Side-chain changes in a minibinder against a Bacillota N-acetyltransferase

The target is an N-acetyltransferase from Bacillota: METLETERLILREWQDSDANDYFEIYSNSDVENAGAKICKSINESLESIHHLIKSQESWAIVLKKNNKVIGSISLSDINRHDRYKEIEYIISMDFQNKGYATEAVKCLLKYAFTELDLLVVAVCHYSSNLKSKRVIEKCGFTYEGTLRKYSRNLTDSVRYSMIKDEWENL

The starting minibinder is: REPFRGVPAAELAAAIAEAEAAGRLVARFEALNPEDGREHEYSMALEEVSDRRVRFQLYDYNRDRYYPVELDRRTGRAYLLDQ

Structure prediction before any mutation:
Amino acid sequence: METLETERLILREWQDSDANDYFEIYSNSDVENAGAKICKSINESLESIHHLIKSQESWAIVLKKNNKVIGSISLSDINRHDRYKEIEYIISMDFQNKGYATEAVKCLLKYAFTELDLLVVAVCHYSSNLKSKRVIEKCGFTYEGTLRKYSRNLTDSVRYSMIKDEWENL
Amino acid sequence: REPFRGVPAAELAAAIAEAEAAGRLVARFEALNPEDGREHEYSMALEEVSDRRVRFQLYDYNRDRYYPVELDRRTGRAYLLDQ
Repeated sequence: METLETERLILREWQDSDANDYFEIYSNSDVENAGAKICKSINESLESIHHLIKSQESWAIVLKKNNKVIGSISLSDINRHDRYKEIEYIISMDFQNKGYATEAVKCLLKYAFTELDLLVVAVCHYSSNLKSKRVIEKCGFTYEGTLRKYSRNLTDSVRYSMIKDEWENL
Repeated sequence: REPFRGVPAAELAAAIAEAEAAGRLVARFEALNPEDGREHEYSMALEEVSDRRVRFQLYDYNRDRYYPVELDRRTGRAYLLDQ
């Protein structure tokens, strides 16, 4: 996977040495707001990291100043078209409200539209997840609709997209 | 129980105290490894914490290896756990 860089962040492939930081991020029930499963042990962290590495669709979000992994961001195929992918992200509760999610998503949008030549990037959040709503709006996504009881836990999914022409005019 | 010799127990206790004071489950620190006499970099993830003992996963960046460790708070001794 290509390593990406922002002002404060490195987006790089996950590695086994990240398991303690992964555990810290995912042992907090806050991750359920983003649809992730709570992690209960370092062994579970390693298993999850191995899946993330194998997918080749997920980056560890690393804070430059101390090399700490503070989150995860992915750009995934959703079986529609090779120029259509979906972003998912999680920022550690301890690092929220500092602009890191927005910074990471904007970085990945640039990569998606310039290096991968995607036409569409999609993103969604649970209807109750107002923090994700704000991040998605700040990045300039267009609202498409709310899918009732769509999520695995039967909560509403609020869905957005960005088309390449829209990104180029930001 | 097998004594853990990779990090002096006082250094482990200090890292635990730092994580607890910051309200975090993970601490990163450097400590002299007595087996090779060199400074190693570590990450410690607290898995179980009580007034009697702390169990944690210690990652040694220099050796690329995880160690399951228990620190007995009453004796100040550290032990390598079975995996």

Nothing here is measured in the lab; every structure and every effect is a computed prediction.

Round 1 changes binder Leu25 to Met, Ser43 to Ala and Tyr66 to Leu. Against the target, the variant is predicted to perform worse than the starting design, which remains the working design. Ser43, on strand 2, hydrogen bonds to target Asn20, and Tyr66, on strand 4, to the backbone of target Asp16 and Ala19, while Leu25, in a loop, bonds through its own backbone to target Glu24. The variant cannot be placed reliably, but losing both hydroxyls is a plausible cost.

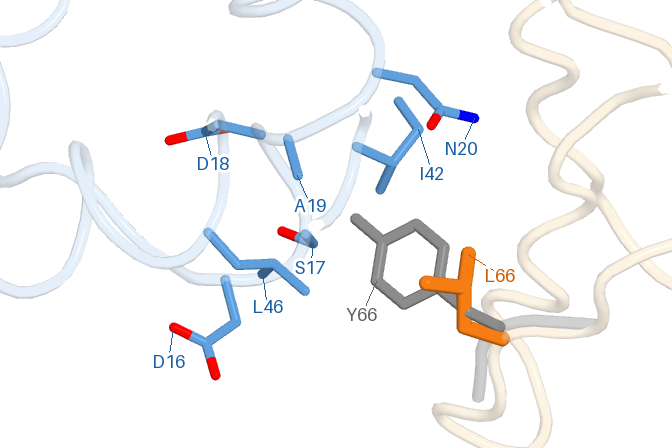
Binder Tyr66 to Leu, overlaid on the earlier pose near target Asp16, Ala19 and Ile42, with the old side chain gray, the new one orange and target residues blue. The close-ups each come from a single predicted structure, whose polar contacts are dashed; the discussion ignores those that don't recur across predictions.

Round 2 changes binder Gln57 to Ile and Tyr61 to Gly. The predicted affinity declines. Gln57, on strand 3, lies against target Ile42, and Tyr61, in a loop, only grazes target Ser17. With no dependable model of the new complex, the two effects cannot be separated.

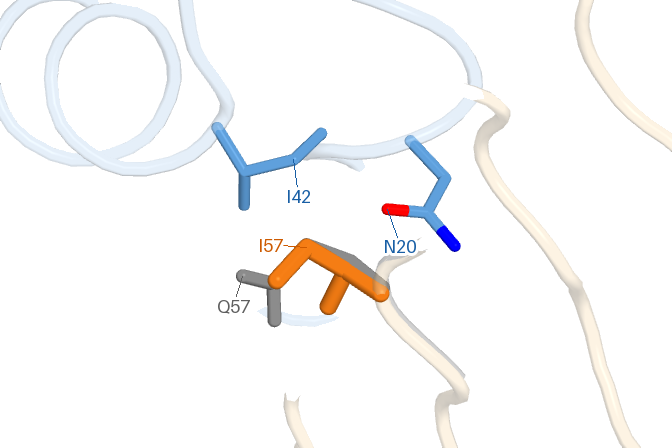
Binder Gln57 to Ile, overlaid on the earlier pose beside target Asn20 and Ile42.

Round 3 makes binder substitutions Leu25 to Phe, Arg28 to Tyr and Ser43 to Gln. The variant's modelled binding falls short of the working design's. Arg28, on strand 1, hydrogen bonds to the backbone of target Asn67. Tyrosine may not reproduce that bond, and glutamine may be too long for serine's place by target Asn20, though the new pose is too uncertain to tell.

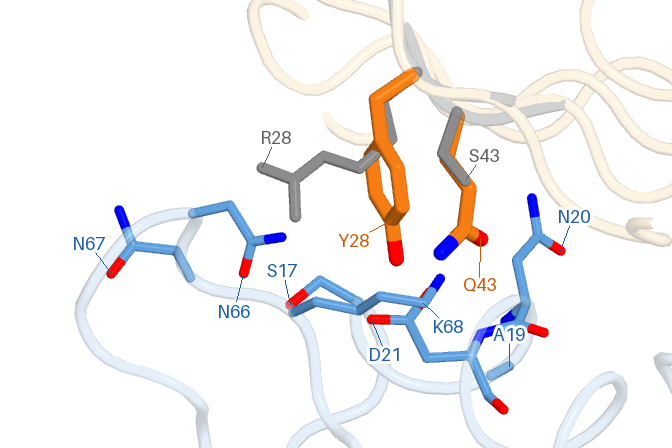
Binder Arg28 to Tyr and Ser43 to Gln, superposed on the earlier pose near target Asn20, Asn67 and Lys68.

In round 4, Arg24 to Asn and Leu25 to Ala on the binder bring predicted binding down. Arg24, in the loop, forms a salt bridge with target Asp94 and rests on Phe95, though it also sits near the target's like-charged Lys68. No trustworthy pose emerges, but short, neutral asparagine cannot keep the salt bridge, which may outweigh any relief from repulsion.

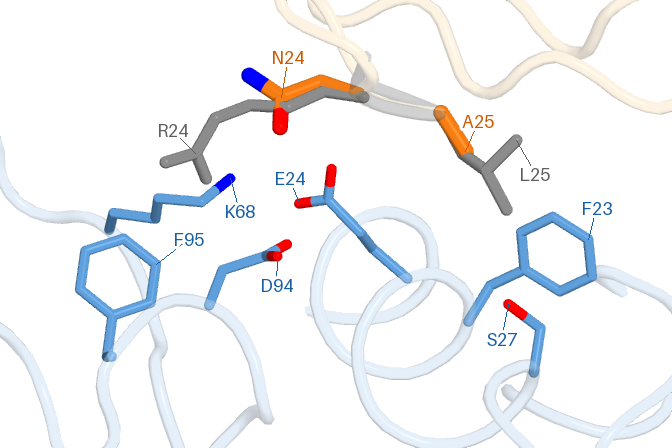
Binder Arg24 to Asn and Leu25 to Ala, overlaid on the earlier pose near target Glu24, Lys68, Asp94 and Phe95.

Round 5 changes binder Leu25 to Tyr, Val26 to Ser and Gln57 to His. The variant is expected to perform worse than the working design. Val26, on strand 1, sits against target Asn20 and Glu24. Serine offers less nonpolar surface there, a possible explanation that the uncertain new pose cannot confirm.

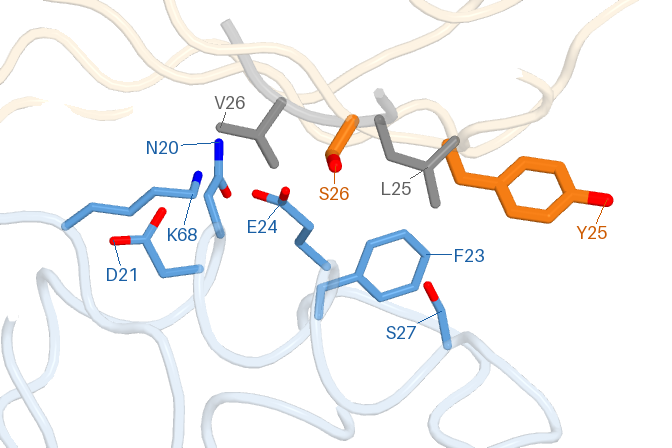
Binder Val26 to Ser and Leu25 to Tyr, with target Asn20, Phe23, Glu24 and Ser27.

Round 6 changes binder Val26 to Lys, Tyr59 to Ser and Tyr61 to Gln. The computed affinity drops, and the binder's placement becomes unclear. Tyr59, on strand 3, leans on target Ser17. Removing both rings may thin that edge of the interface, and any attraction between the lysine and target Glu24 apparently fails to compensate.

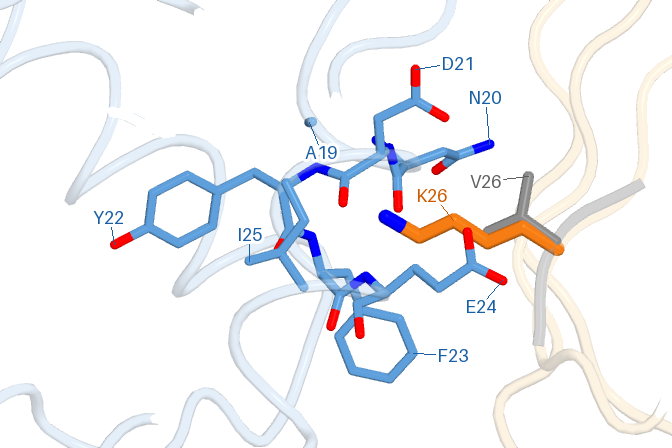
Binder Val26 to Lys, superposed on the earlier pose near target Asn20, Asp21 and Glu24.

Round 7 makes binder substitutions Leu25 to Glu, Ala45 to Thr and Glu47 to Tyr. The variant underperforms the working design in predicted binding. On strand 2, Ala45 fits against target Asn20 and Ile42, and Glu47 hydrogen bonds to the Ile42 backbone. Bulkier residues may disturb that fit, and the new glutamate may repel target Glu24, but there is no reliable pose to check.

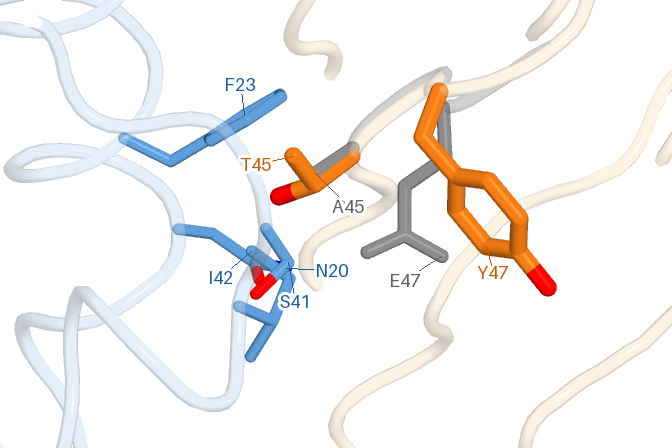
Binder Ala45 to Thr and Glu47 to Tyr, overlaid on the earlier pose near target Asn20, Ser41 and Ile42.

In round 8, Ser43 to Ala, Ala45 to Leu and Tyr66 to Gln on the binder lower the modelled binding. All three original residues touch target Asn20 or Ile42. The new contacts are unresolved, so lost hydrogen bonds and crowding by leucine both remain candidates.

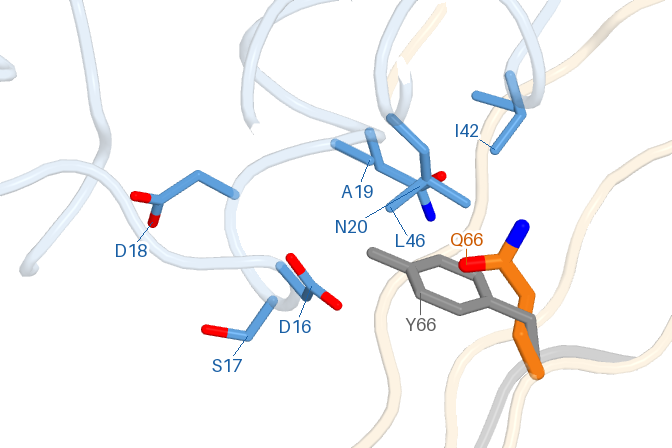
Binder Tyr66 to Gln, superposed on the earlier pose near target Asp16, Ala19 and Ile42.

Round 9 changes binder Glu47 to Gln and Tyr59 to Glu. Against the target, the variant is predicted to do worse, so the starting sequence is still the working design. Its pose is doubtful, but an amide may accept the hydrogen bond from target Ile42 less well than a carboxylate, and the new glutamate replaces a ring near target Asp18 and Asp21.

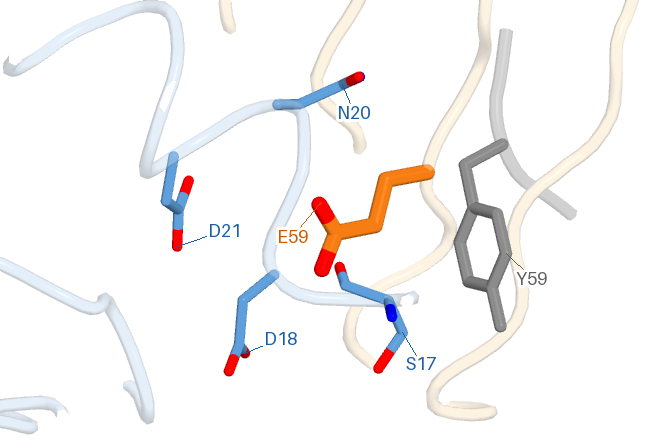
Binder Tyr59 to Glu, with target Ser17, Asp18, Asn20 and Asp21.

Round 10 changes binder Val26 to Phe, Met44 to Leu and Tyr59 to Phe. The predicted affinity improves greatly, and all three enter the working design. The binder shifts: Phe26 covers target Phe23 as well as Asn20 and Glu24, and Phe59 rests on target Asn20 instead of Ser17. Leu44, on strand 2, loses methionine's faint touch on target Asn20.

In the new pose, binder Leu25 meets target Phe23, and binder Arg28 gains a salt bridge with target Glu24, while replacing binder Arg24 as the like charge near target Lys68. The backbone hydrogen bonds from binder Leu25 and Ser43 disappear. Broader aromatic packing on the target helix plausibly repays those losses, though no single substitution can be credited.

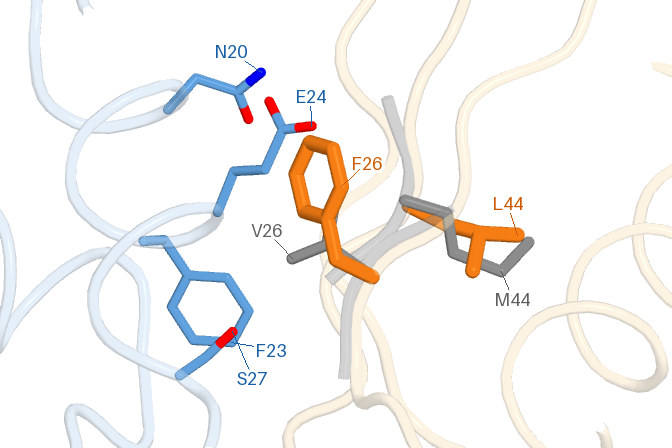
Binder Val26 to Phe and Met44 to Leu, with the old binder laid onto the new pose near target Asn20, Phe23 and Glu24.

Round 11 makes binder substitutions Glu18 to Ala and Leu25 to Arg. The variant outperforms the working design in modelled binding, and both are carried forward. Binder position 18, in helix 1, makes no lasting target contact either way. Where Leu25 touched target Phe23, Arg25 lies along target Ser27 and Lys40 and hydrogen bonds to the backbone of Cys39 and Lys40. A long side chain tipped with donors suits exposed loop carbonyls, making arginine the likelier contributor, although it is not tested alone.

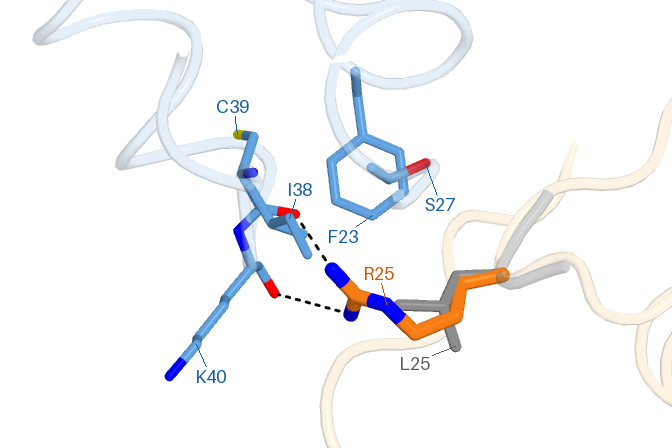
Binder Leu25 to Arg, with target Phe23, Ser27, Cys39 and Lys40.

In round 12, Arg25 to His, Ala45 to Phe and Glu47 to Gln on the binder send predicted binding sharply down. His25 touches target Phe23 and bonds to the Ser27 backbone, but no longer reaches Cys39 or Lys40. Gln47 stays against target Ser41 but loses the bond to Ile42. Phe45 and binder Tyr66 gain contacts with target Asn20, while binder Arg24, Phe26 and Arg28 lose theirs with target Met93, Asn20 and Asp21, respectively. The added ring may be wedging the surfaces apart.

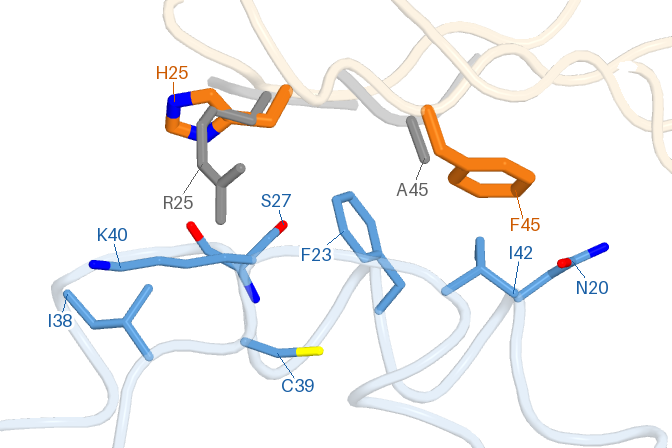
Binder Arg25 to His and Ala45 to Phe, with target Asn20, Phe23, Ser27, Cys39 and Ile42.

Round 13 changes binder Arg25 to Gln, Gln57 to Phe and Phe59 to Trp. The variant is expected to perform far worse than the working design, and it has no well-defined pose. Glutamine lacks arginine's reach and charge, and the larger side chains on strand 3 may crowd target Ile42 and Asn20.

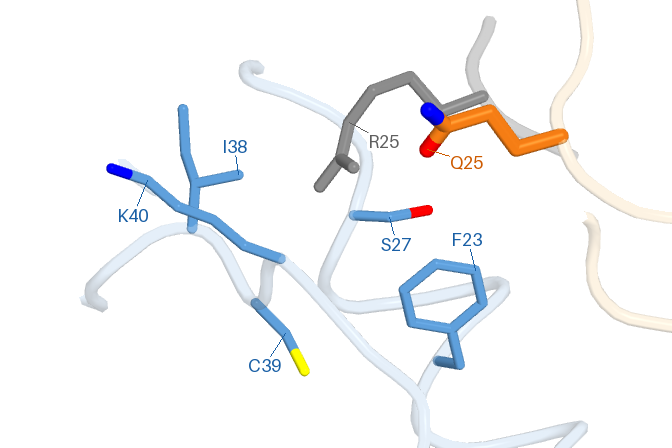
Binder Arg25 to Gln, with target Ser27, Cys39 and Lys40.

Round 14 changes binder Gly23 to Glu, Asn33 to Leu and Tyr61 to Lys. The computed affinity improves, and all three join the working design. Binder positions 23, in a loop, and 33, on strand 1, have no persistent target contact before or after. Lys61 gives up the hydrogen bond that Tyr61 by now makes to target Asn20, while binder Arg25 gains one to the backbone of target Ser27. These contacts do not clearly explain the gain.

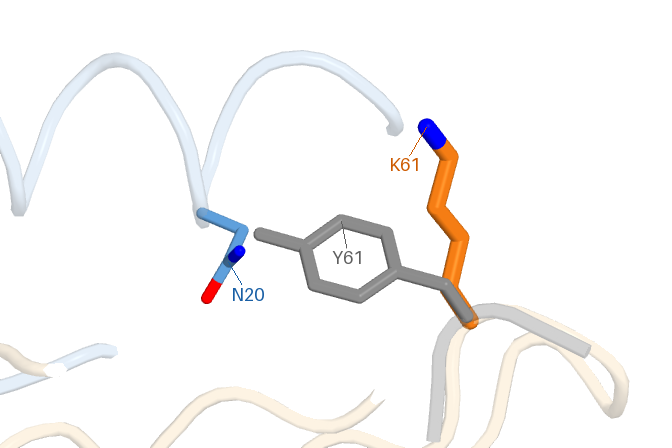
Binder Tyr61 to Lys, with target Asn20.

Round 15 makes binder substitutions Arg25 to Met and Glu47 to Asn. Predicted binding falls far below the working design's. Methionine cannot donate arginine's hydrogen bonds to target Ser27 and Cys39, and asparagine may be too short to reach the backbone of target Ile42. Losing both attachments could explain why no convincing pose is found.

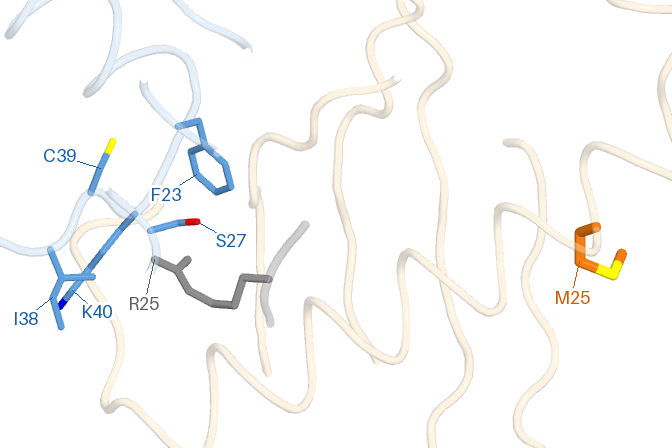
Binder Arg25 to Met, overlaid on the earlier pose near target Ser27, Cys39 and Lys40.

In round 16, Tyr42 to Leu, Leu44 to Met and Asp60 to Glu on the binder take modelled binding steeply down. None of the original residues, on strands 2 and 3, steadily touches the target, and the variant's placement is unreliable. Contacts do not explain this loss; perhaps these residues support the binder's own sheet.

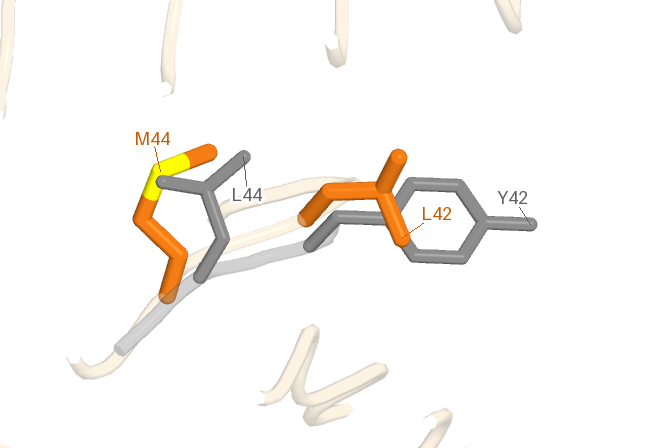
Binder Tyr42 to Leu and Leu44 to Met, superposed on the earlier pose, with no target residue near enough to draw.

Round 17 changes binder Phe26 to Met and Phe59 to Leu. Against the target, the variant is predicted to perform far worse than the working design. Met26 still touches target Asn20, Phe23 and Glu24, and Leu59 still touches Asn20. Binder Arg25 picks up target Phe23 but loses its bond to the Ser27 backbone, and binder Tyr66 loses its bond to the target Asn20 backbone. Touching the same residues seems insufficient: one or both flat, rigid rings may set the geometry for neighbouring hydrogen bonds.

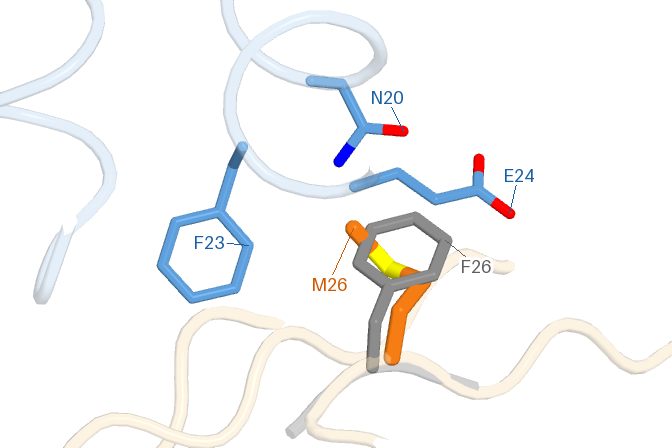
Binder Phe26 to Met, with target Asn20, Phe23 and Glu24.

Round 18 changes binder Leu46 to Gln, Glu47 to Arg and Gln57 to Leu. The predicted affinity declines sharply. Leu46, on strand 2, only brushes target Phe23 and Lys40, while Glu47 and Gln57 both engage target Ile42. The new arrangement is uncertain, but arginine replaces a hydrogen bond acceptor with a donor and brings positive charge near target Lys40, both plausible penalties.

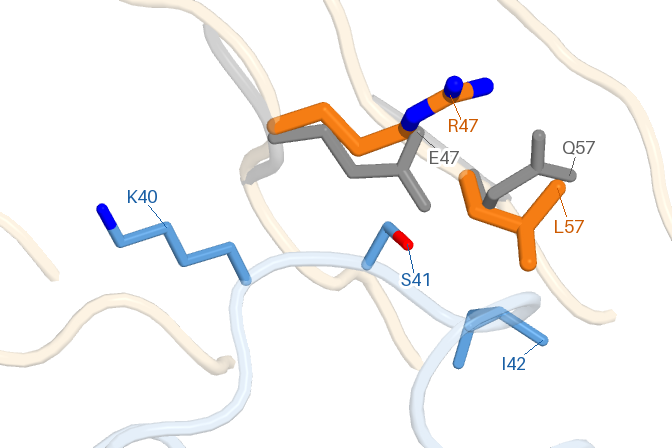
Binder Glu47 to Arg and Gln57 to Leu, overlaid on the earlier pose near target Lys40, Ser41 and Ile42.

The best design overall is the one from round 14, carrying Glu18 to Ala, Gly23 to Glu, Leu25 to Arg, Val26 to Phe, Asn33 to Leu, Met44 to Leu, Tyr59 to Phe and Tyr61 to Lys. It is predicted to bind far better than the start, with a confidently modelled interface.

Its sequence is: REPFRGVPAAELAAAIAAAEAAERRFARFEALLPEDGREHEYSLALEEVSDRRVRFQLFDKNRDRYYPVELDRRTGRAYLLDQ

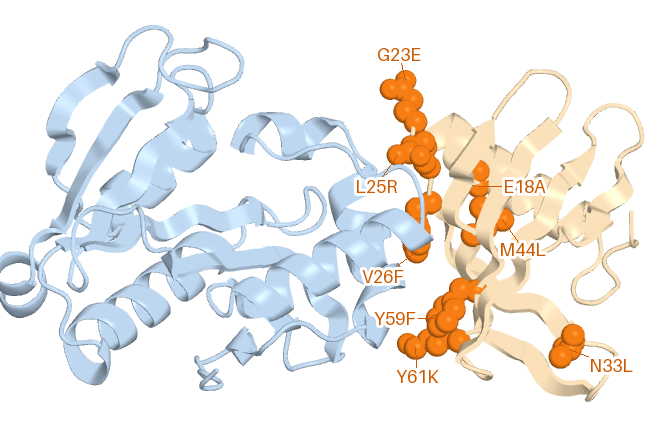
The whole final complex, with the target pale blue, the binder pale orange and side chains that differ from the start as orange spheres.

The predictions favor a binder that covers target Asn20, Phe23, Glu24 and Ile42 and surrounds that patch with polar contacts. On the binder, that means phenylalanines at 26 and 59 against the target helix, a small alanine at 45 against target Phe23 and Ile42, and glutamine at 57 beside Ile42. They favor hydrogen bonds to the target backbone, from binder Arg25 to Ser27 and Cys39, from binder Glu47 to Ile42, and from binder Tyr66 to Asn20, a residue that binder Ser43 also engages. Arginines at binder 24 and 28 add salt bridges, the first to target Asp94 and the second to target Asp21 and Glu24.

The predictions disfavor variants that swap the two phenylalanines for aliphatic side chains, shorten the binder's Arg24 or Arg25, enlarge its Ala45, remove its Glu47 carboxylate or strip the hydroxyls from its Ser43 and Tyr66. Sheet positions away from the target also deserve caution. Since every round combines substitutions, each of these preferences is an inference from the group it was tried in.